Q: The target is the CdiI immunity protein domain-containing protein from Methylocystis bryophila.

Target sequence: MHTPKEFVTLCRWFHQDCFWGHETGEQAVEAAISNANLSAAELKVVSAYLDELLSGQYKDEQLERIWRKSGAGVSILTEDEGNAAGFLRGLRSMIDDLTRPSAH

Starting nanobody, numbered sequentially along the chain: QVQLQESGGGLVQAGGSLRLSCAASGSTSSIISMGWYRQAPGKQRELVAVIYEGGTYYADSVKGRFTISRDNAKNTVYLQMDSLRPEDTAVYYCNATSARGFVEFYWGQGTQVTVSS

In silico complex, binder last:
């Protein structure tokens, strides 16, 4: 499996401090996506990769390893089964919201 | 759901010390960091200190005077505040970041710290 450089660029904005100083977690994630400064075409690459990760072929521990190896500074693994997949699904959805032309 | 209960606030003279506590209860296994924020009258809430798996962080205005620590067995975070100054006067809020679901922030109700000169 090849991790796209666009995904790595995004993951690096999930610093250990990325959630600090925000009122909600959604605001913090939106800020990380914006700070990555990826084009619409690059975000499409990220979205396609997230769809592969969410195919059902990966356990949460595998998703956590990919996430952290891609440069993320925060863990998305919990004791709840499916939580890492759930986080990545939420990220995938937020990218769609931010790139939807008619929303703005 | 995570509930956060702050305690330890009060009135103290400049140069004094206080220790704040924040006890977390409920679904605490998914908490990835806990921290302290403060809000002075007429100002925005600002970050003071955070404790997480990789270490601690302090705002520049409190470095060397404040110490954050955690008792994992009690799901409790502490803020030891030494060499207090009048400008430290604020409502101090505990915050927890949970990785459950997507990303959820939980806030305590706040505890007042008043530093008199």
């Amino acid at each position: 499996m090849h991790t796209p450089k666009e995904f790595v660029t995004l993951c690096r904005w999930f610093h250990q401090d990325c959630f600090w100083g925000h009122e909600t977690g959604e605001q913090a994630v939106e800020a990380a996506i914006s700070n990555a400064n990826l084009s619409a075409a690059e975000l499409k690459v990220v979205s396609a990769y997230l769809d592969e990760l969410l195919s059902g072929q990966y356990k949460d521990e595998q998703l956590e390893r990919i996430w952290r190896k891609s440069g993320a500074g925060v863990s998305i693994l919990t004791e709840d089964e499916g939580n890492a997949a759930g986080f990545l699904r939420g990220l995938r959805s937020m990218i769609d919201d931010l790139t939807r032309p008619s929303a703005h | 759901q995570v509930q956060l209960q702050e305690s330890g606030g009060g009135l103290v003279q400049a140069g004094g010390s206080l220790r704040l506590s924040c006890a977390a209860s409920g679904s605490t296994s998914s908490i990835i960091s806990m921290g302290w924020y403060r809000q002075a009258p007429g100002k925005q809430r600002e970050l003071v200190a955070v404790i997480y798996e990789g270490g601690t962080y302090y705002a520049d205005s409190v470095k060397g005077r404040f110490t954050i620590s955690r008792d994992n067995a009690k799901n409790t975070v502490y803020l030891q505040m030494d060499s207090l100054r009048p400008e430290d006067t604020a409502v101090y809020y505990c915050n927890a970041t949970s990785a459950r679901g997507f990303v959820e922030f939980y806030w305590g109700q706040g505890t007042q710290v008043t530093v008199s000169s």

All structures and binding effects here come from computation rather than measurement.

What does Ala99Ile do in the nanobody's CDR3?

A: Predicted affinity rises sharply. Alanine offers only a backbone hydrogen bond to the target's Asn83. Isoleucine keeps it and also reaches the target's Ile76 and Thr78. The added nonpolar contact probably outweighs losses elsewhere, including a hydrogen bond from binder Tyr52 to target Gln16. This candidate becomes the template.

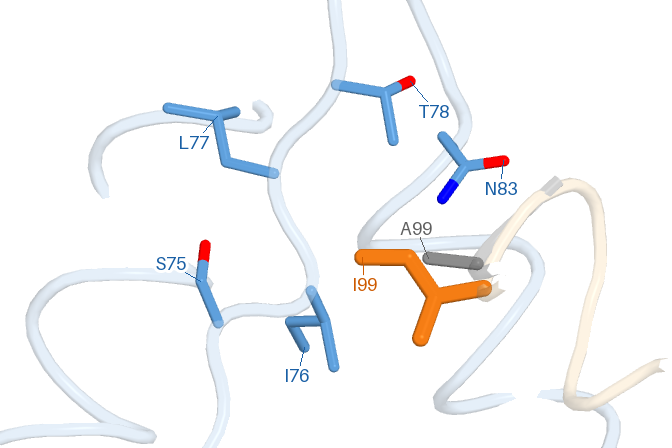
Ala99Ile is shown with the old side chain in gray, the new one in orange, and target residues including Ile76, Thr78 and Asn83 in blue. Here and below, any dashes link polar atoms that lie close in one sampled model; the description keeps to bonds found in a majority of the models.

Q: What about Phe102Trp, also in CDR3?

A: It is predicted to be neutral, so the template stays. Both rings lie against the target's Val29, Phe87, Gly90, Leu91 and Met94, a nonpolar helical patch. Elsewhere, hydrogen bonds to target Asp80 and Gln16 appear while those to Asn83 vanish, perhaps an even trade.

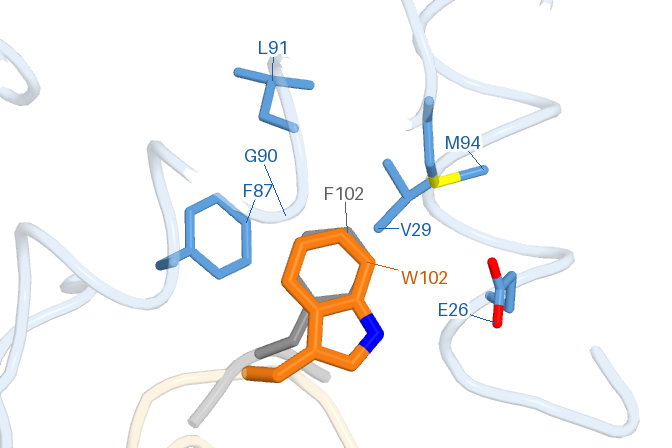
Phe102Trp is shown with target Val29, Phe87, Leu91 and Met94.

Q: And Tyr52Val/Tyr57Phe/Phe102Trp, which includes two CDR2 mutations?

A: Predicted affinity falls, and the template is unchanged. Val52 still meets the target's Trp20 but loses tyrosine's contact with Gln16, while Phe57 and Trp102 keep their predecessors' partners. Since Phe102Trp alone is neutral, suspicion falls on the CDR2 pair, though neither is isolated.

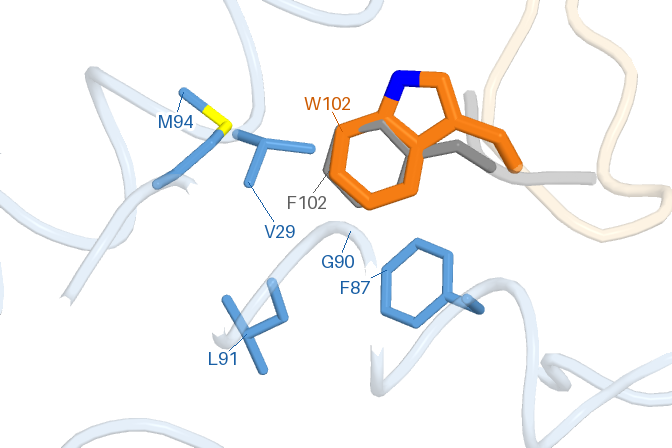
Phe102Trp is shown among target Val29, Phe87, Gly90, Leu91 and Met94.

Q: How does Ser30Thr/Ser33Asn/Ile99Val fare, across CDR1 and CDR3?

A: This combination is predicted to impair binding and is dropped. Binder positions 30 and 33 only graze the target, before and after. Val99 retains target Ile76 and the Asn83 hydrogen bond but no longer reaches Thr78, so the shorter side chain may be responsible.

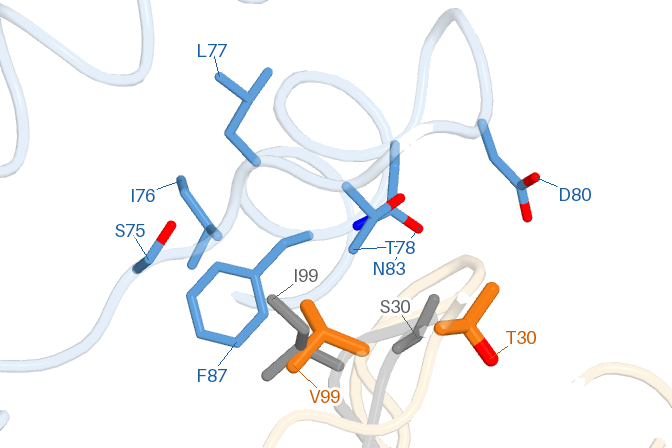
Ile99Val and Ser30Thr are shown near target Ile76, Thr78, Asp80 and Asn83.

Q: What happens with Tyr57Asn/Gly101Ile/Val103Met, in CDR2 and CDR3?

A: Predicted affinity decreases steeply, so the template stands. Asn57 trades contact with target Trp20 for a hydrogen bond to Asp17. Ile101 loses glycine's backbone hydrogen bonds to target Asn83 and Phe87, while Met103 keeps valine's partners. The losses at 57 and 101 are plausible causes, but cannot be separated.

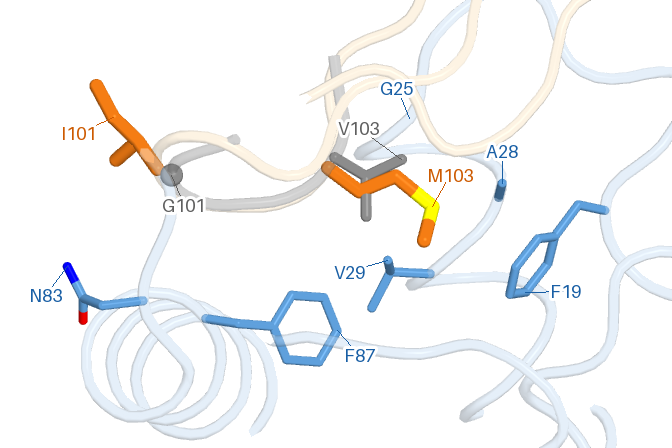
Val103Met and Gly101Ile are shown with target Phe19, Val29, Asn83 and Phe87.

Q: What about Thr97Ile/Ser98Ala/Phe102Trp, all in CDR3?

A: Together they are predicted to boost binding, giving a new template. Ile97 meets target Phe19 as threonine does, Trp102 covers the same patch as phenylalanine, and position 98 has no lasting contact either way. Binder Ile32 gains contact and a backbone hydrogen bond with target Gln16, while Ile99 shifts from target Thr78 toward Val74 and loses its Asn83 bond. A greasier neighbor may suit Phe19, but no single mutation can take the credit.

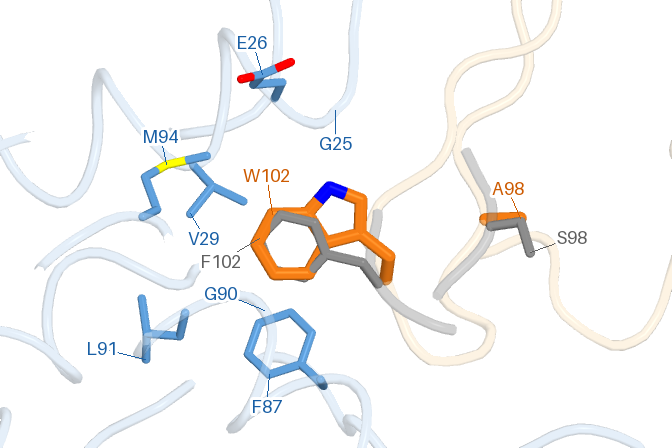
Phe102Trp and Ser98Ala are shown with target residues including Val29, Phe87 and Met94.

Q: Does Ser27Ala in CDR1 matter?

A: Predicted affinity holds about level, and serine stays. Alanine gives up serine's hydrogen bond to the target's Glu81, which suggests that this bond adds little, perhaps because water can replace it.

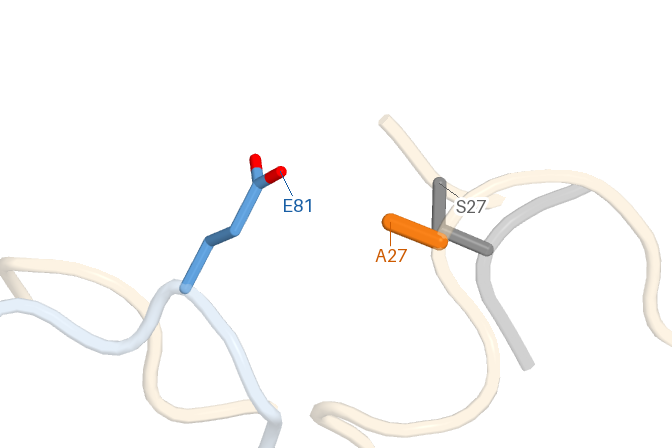
Ser27Ala is shown beside target Glu81.

Q: And Glu104Asn in CDR3?

A: Predicted affinity increases, and this candidate becomes the template. Neither residue holds a steady contact with the target. Binder Val103 gains contact with target Phe87, while binder Arg100 loses a salt bridge to Glu81. Removing a negative charge could help against an acid-rich surface, but the contacts do not settle the cause.

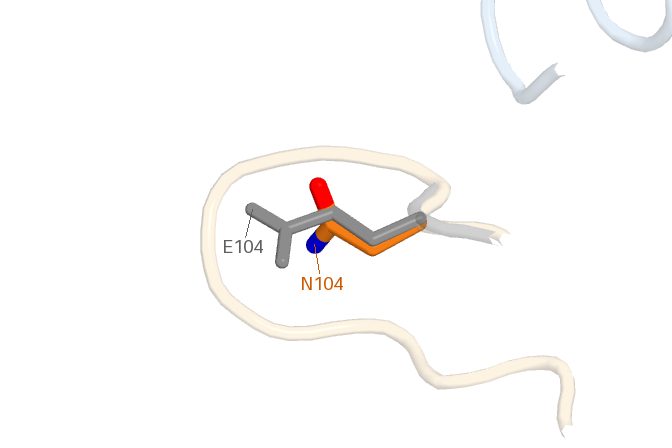
Glu104Asn is shown with no target residue close enough to draw.

Q: What comes of Ser33Ala/Tyr57Lys/Ile99Pro, one mutation in each CDR?

A: They are predicted to be strongly deleterious and are discarded. No reliable bound arrangement emerges, so the new contacts are unknown. In the template, Tyr57 rests against target Trp20, Ile99 against Val74, Ile76 and Phe87, and Ser33 contributes little contact. Proline could distort CDR3 and lysine replaces a ring with a charge, but both explanations are conjecture.

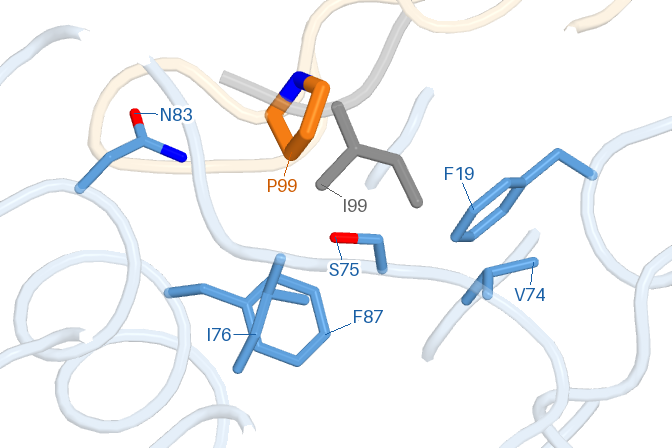
Ile99Pro is shown with target Phe19, Val74, Ile76 and Phe87.

Q: What does Gly101Tyr do by itself?

A: It is predicted to diminish binding, so glycine remains. Tyrosine touches the target's Asn83 but forfeits the main-chain hydrogen bond with Phe87. Isoleucine also loses that bond, suggesting that a bulky side chain here prevents the backbones from approaching closely.

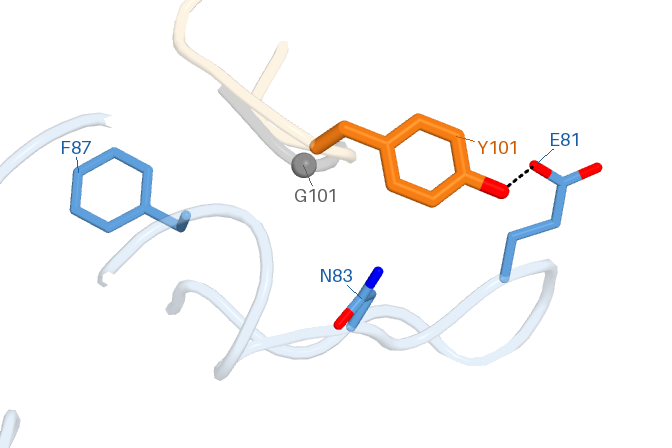
Gly101Tyr is shown near target Glu81, Asn83 and Phe87.

Q: And Tyr57Ile alone?

A: Predicted affinity falls, leaving the template as it is. Isoleucine still touches the target's Trp20, so the contacts alone do not explain the drop. A flat aromatic ring may fit against tryptophan better than a branched chain does.

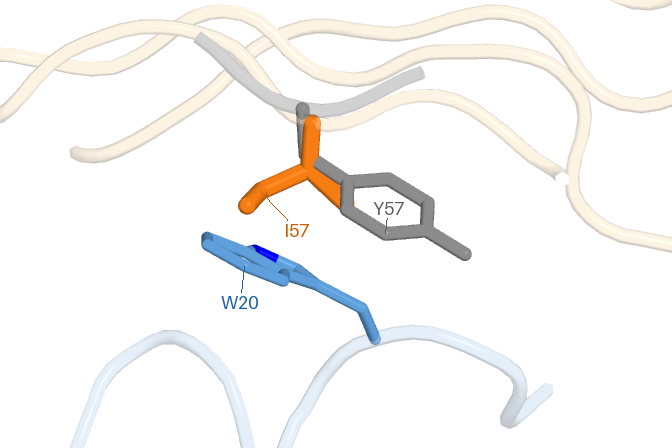
Tyr57Ile is shown beside target Trp20.

Q: How about Ser29Arg/Tyr52Asn/Ile97Val, spanning all three CDRs?

A: The set is predicted to be deleterious and is not kept. Arg29 makes fuller contact with target Glu79 than serine does, and Val97 still meets Phe19. However, Asn52 only brushes target Gln16 and Trp20, where tyrosine sits snugly, and binder Ile32 loses Gln16 too. A looser hold there may outweigh new polar contacts elsewhere.

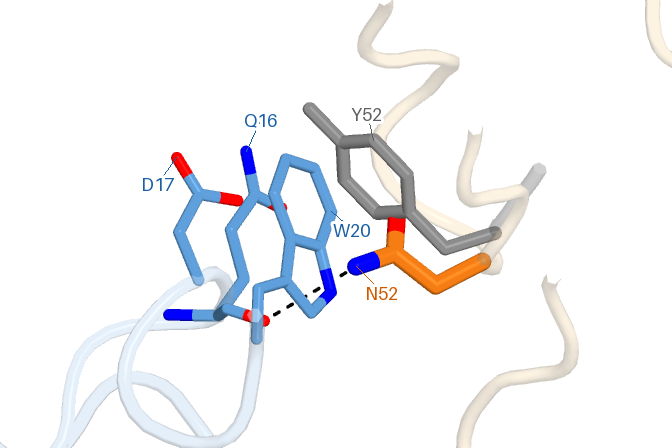
Tyr52Asn is shown with target Gln16, Asp17 and Trp20.

Q: What is the effect of Trp102Tyr?

A: Predicted affinity decreases, and tryptophan is retained. Tyrosine keeps target Val29 and Gly90 and adds Glu26, but loses Phe87, Leu91 and Met94. Because phenylalanine covers the whole patch, size is an unlikely explanation. The hydroxyl probably suits this nonpolar site poorly.

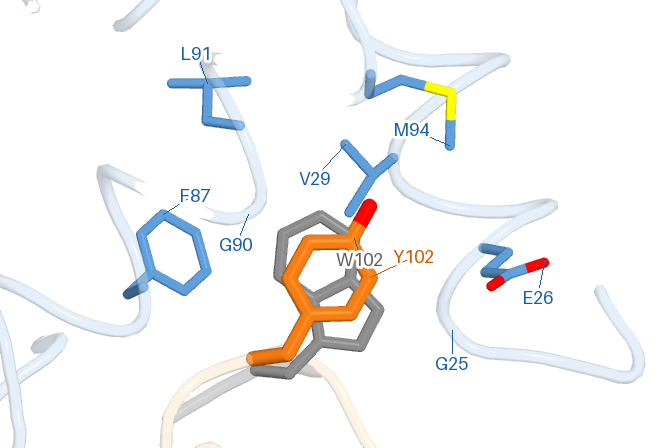
Trp102Tyr is shown with target Glu26, Val29, Phe87, Leu91 and Met94.

Q: And Tyr52Ala/Gly101Tyr/Trp102Asn?

A: This candidate is predicted to impair binding and is set aside. Ala52 retains only a glancing touch on target Gln16 and Trp20, and Asn102 largely vacates the nonpolar patch. Tyr101 swaps the Phe87 backbone bond for hydrogen bonds to target Glu81 and Asn83, which apparently do not make up for the losses.

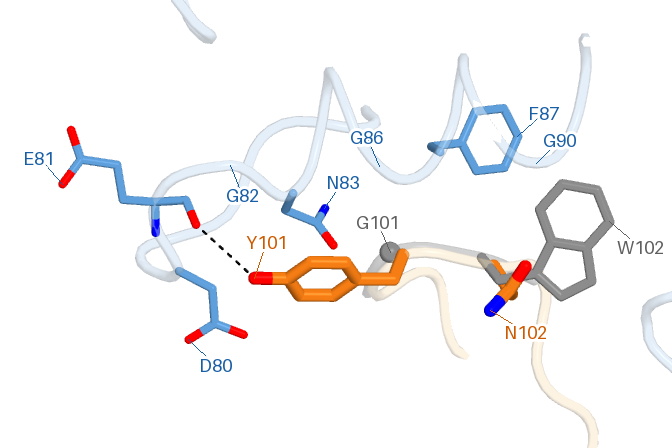
Gly101Tyr and Trp102Asn are shown near target Glu81, Gly82, Asn83 and Phe87.

Q: What about Val103Asn in CDR3?

A: Predicted affinity falls sharply, so valine stays. Valine nestles against the target's Gly25, Val29 and Phe87, whereas asparagine finds no stable partner, and binder Ile32 also loses target Gln16. Burying a polar amide among nonpolar groups is costly, which likely unsettles the interface.

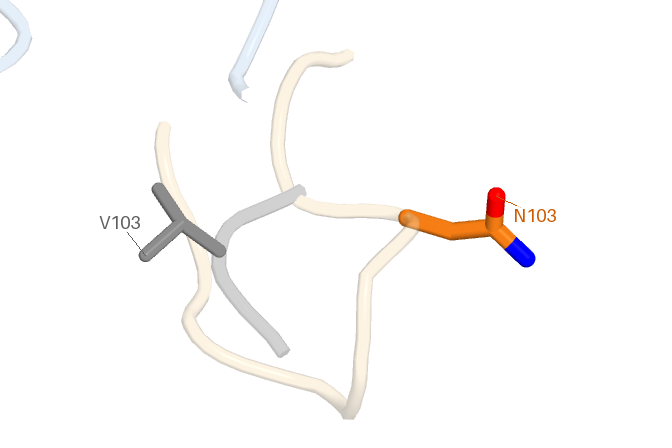
Val103Asn is shown with the old binder laid onto the new pose and no target residue close enough to draw.

Q: How does Ile32Val in CDR1 fare?

A: It is predicted to diminish binding and is not adopted. Isoleucine contacts target Gln16 and Phe19 and makes a backbone hydrogen bond to Gln16. Valine loses all of this and merely skims Thr78. The extra carbon seems to help seat CDR1.

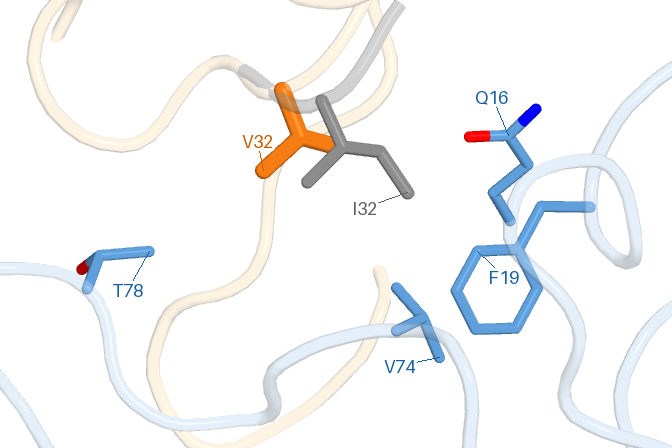
Ile32Val is shown with target Gln16, Phe19, Val74 and Thr78.

Q: Which design is best overall?

A: The template carrying Thr97Ile/Ser98Ala/Ala99Ile/Phe102Trp/Glu104Asn, all in CDR3. Its predicted affinity is far above the starting nanobody's, and its interface is modelled with confidence.

Final sequence: QVQLQESGGGLVQAGGSLRLSCAASGSTSSIISMGWYRQAPGKQRELVAVIYEGGTYYADSVKGRFTISRDNAKNTVYLQMDSLRPEDTAVYYCNAIAIRGWVNFYWGQGTQVTVSS

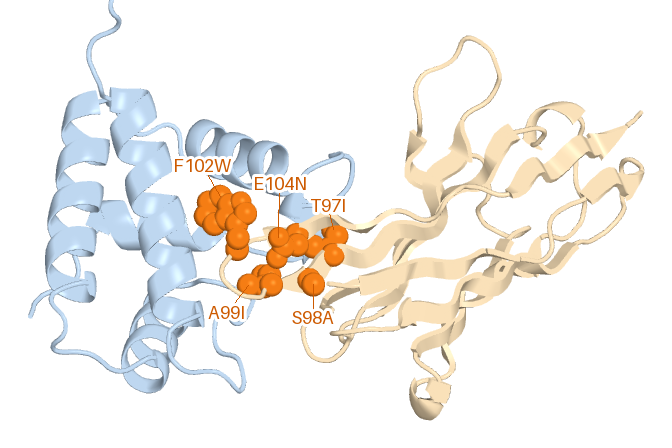
The whole final complex is shown with the target in pale blue, the binder in pale orange, and side chains that differ from the start as orange spheres.

Q: What does this target want from a binder?

A: The predictions favor a largely nonpolar CDR3: isoleucine at 99 against target Val74, Ile76 and Phe87, tryptophan or phenylalanine at 102 on the patch around Leu91 and Met94, and valine at 103 beside Val29 and Phe87. They favor glycine at 101 for its backbone bond, and asparagine over glutamate at 104.

Binder Ile32, Ile97 and Phe105 surround target Phe19, while Tyr52 and Tyr57 cover Trp20, although Ile97 and Tyr52 are varied only in combinations. Binder Arg100 forms salt bridges with target Glu79 and Asp80, but neither it nor Phe105 is varied.

The predictions disfavor polar groups at 102 and 103, bulk at 101, shortening Ile32 and replacing Tyr57 with isoleucine. Less directly, they argue against shrinking Tyr52 or Ile99, and against trading close nonpolar contact for extra hydrogen bonds.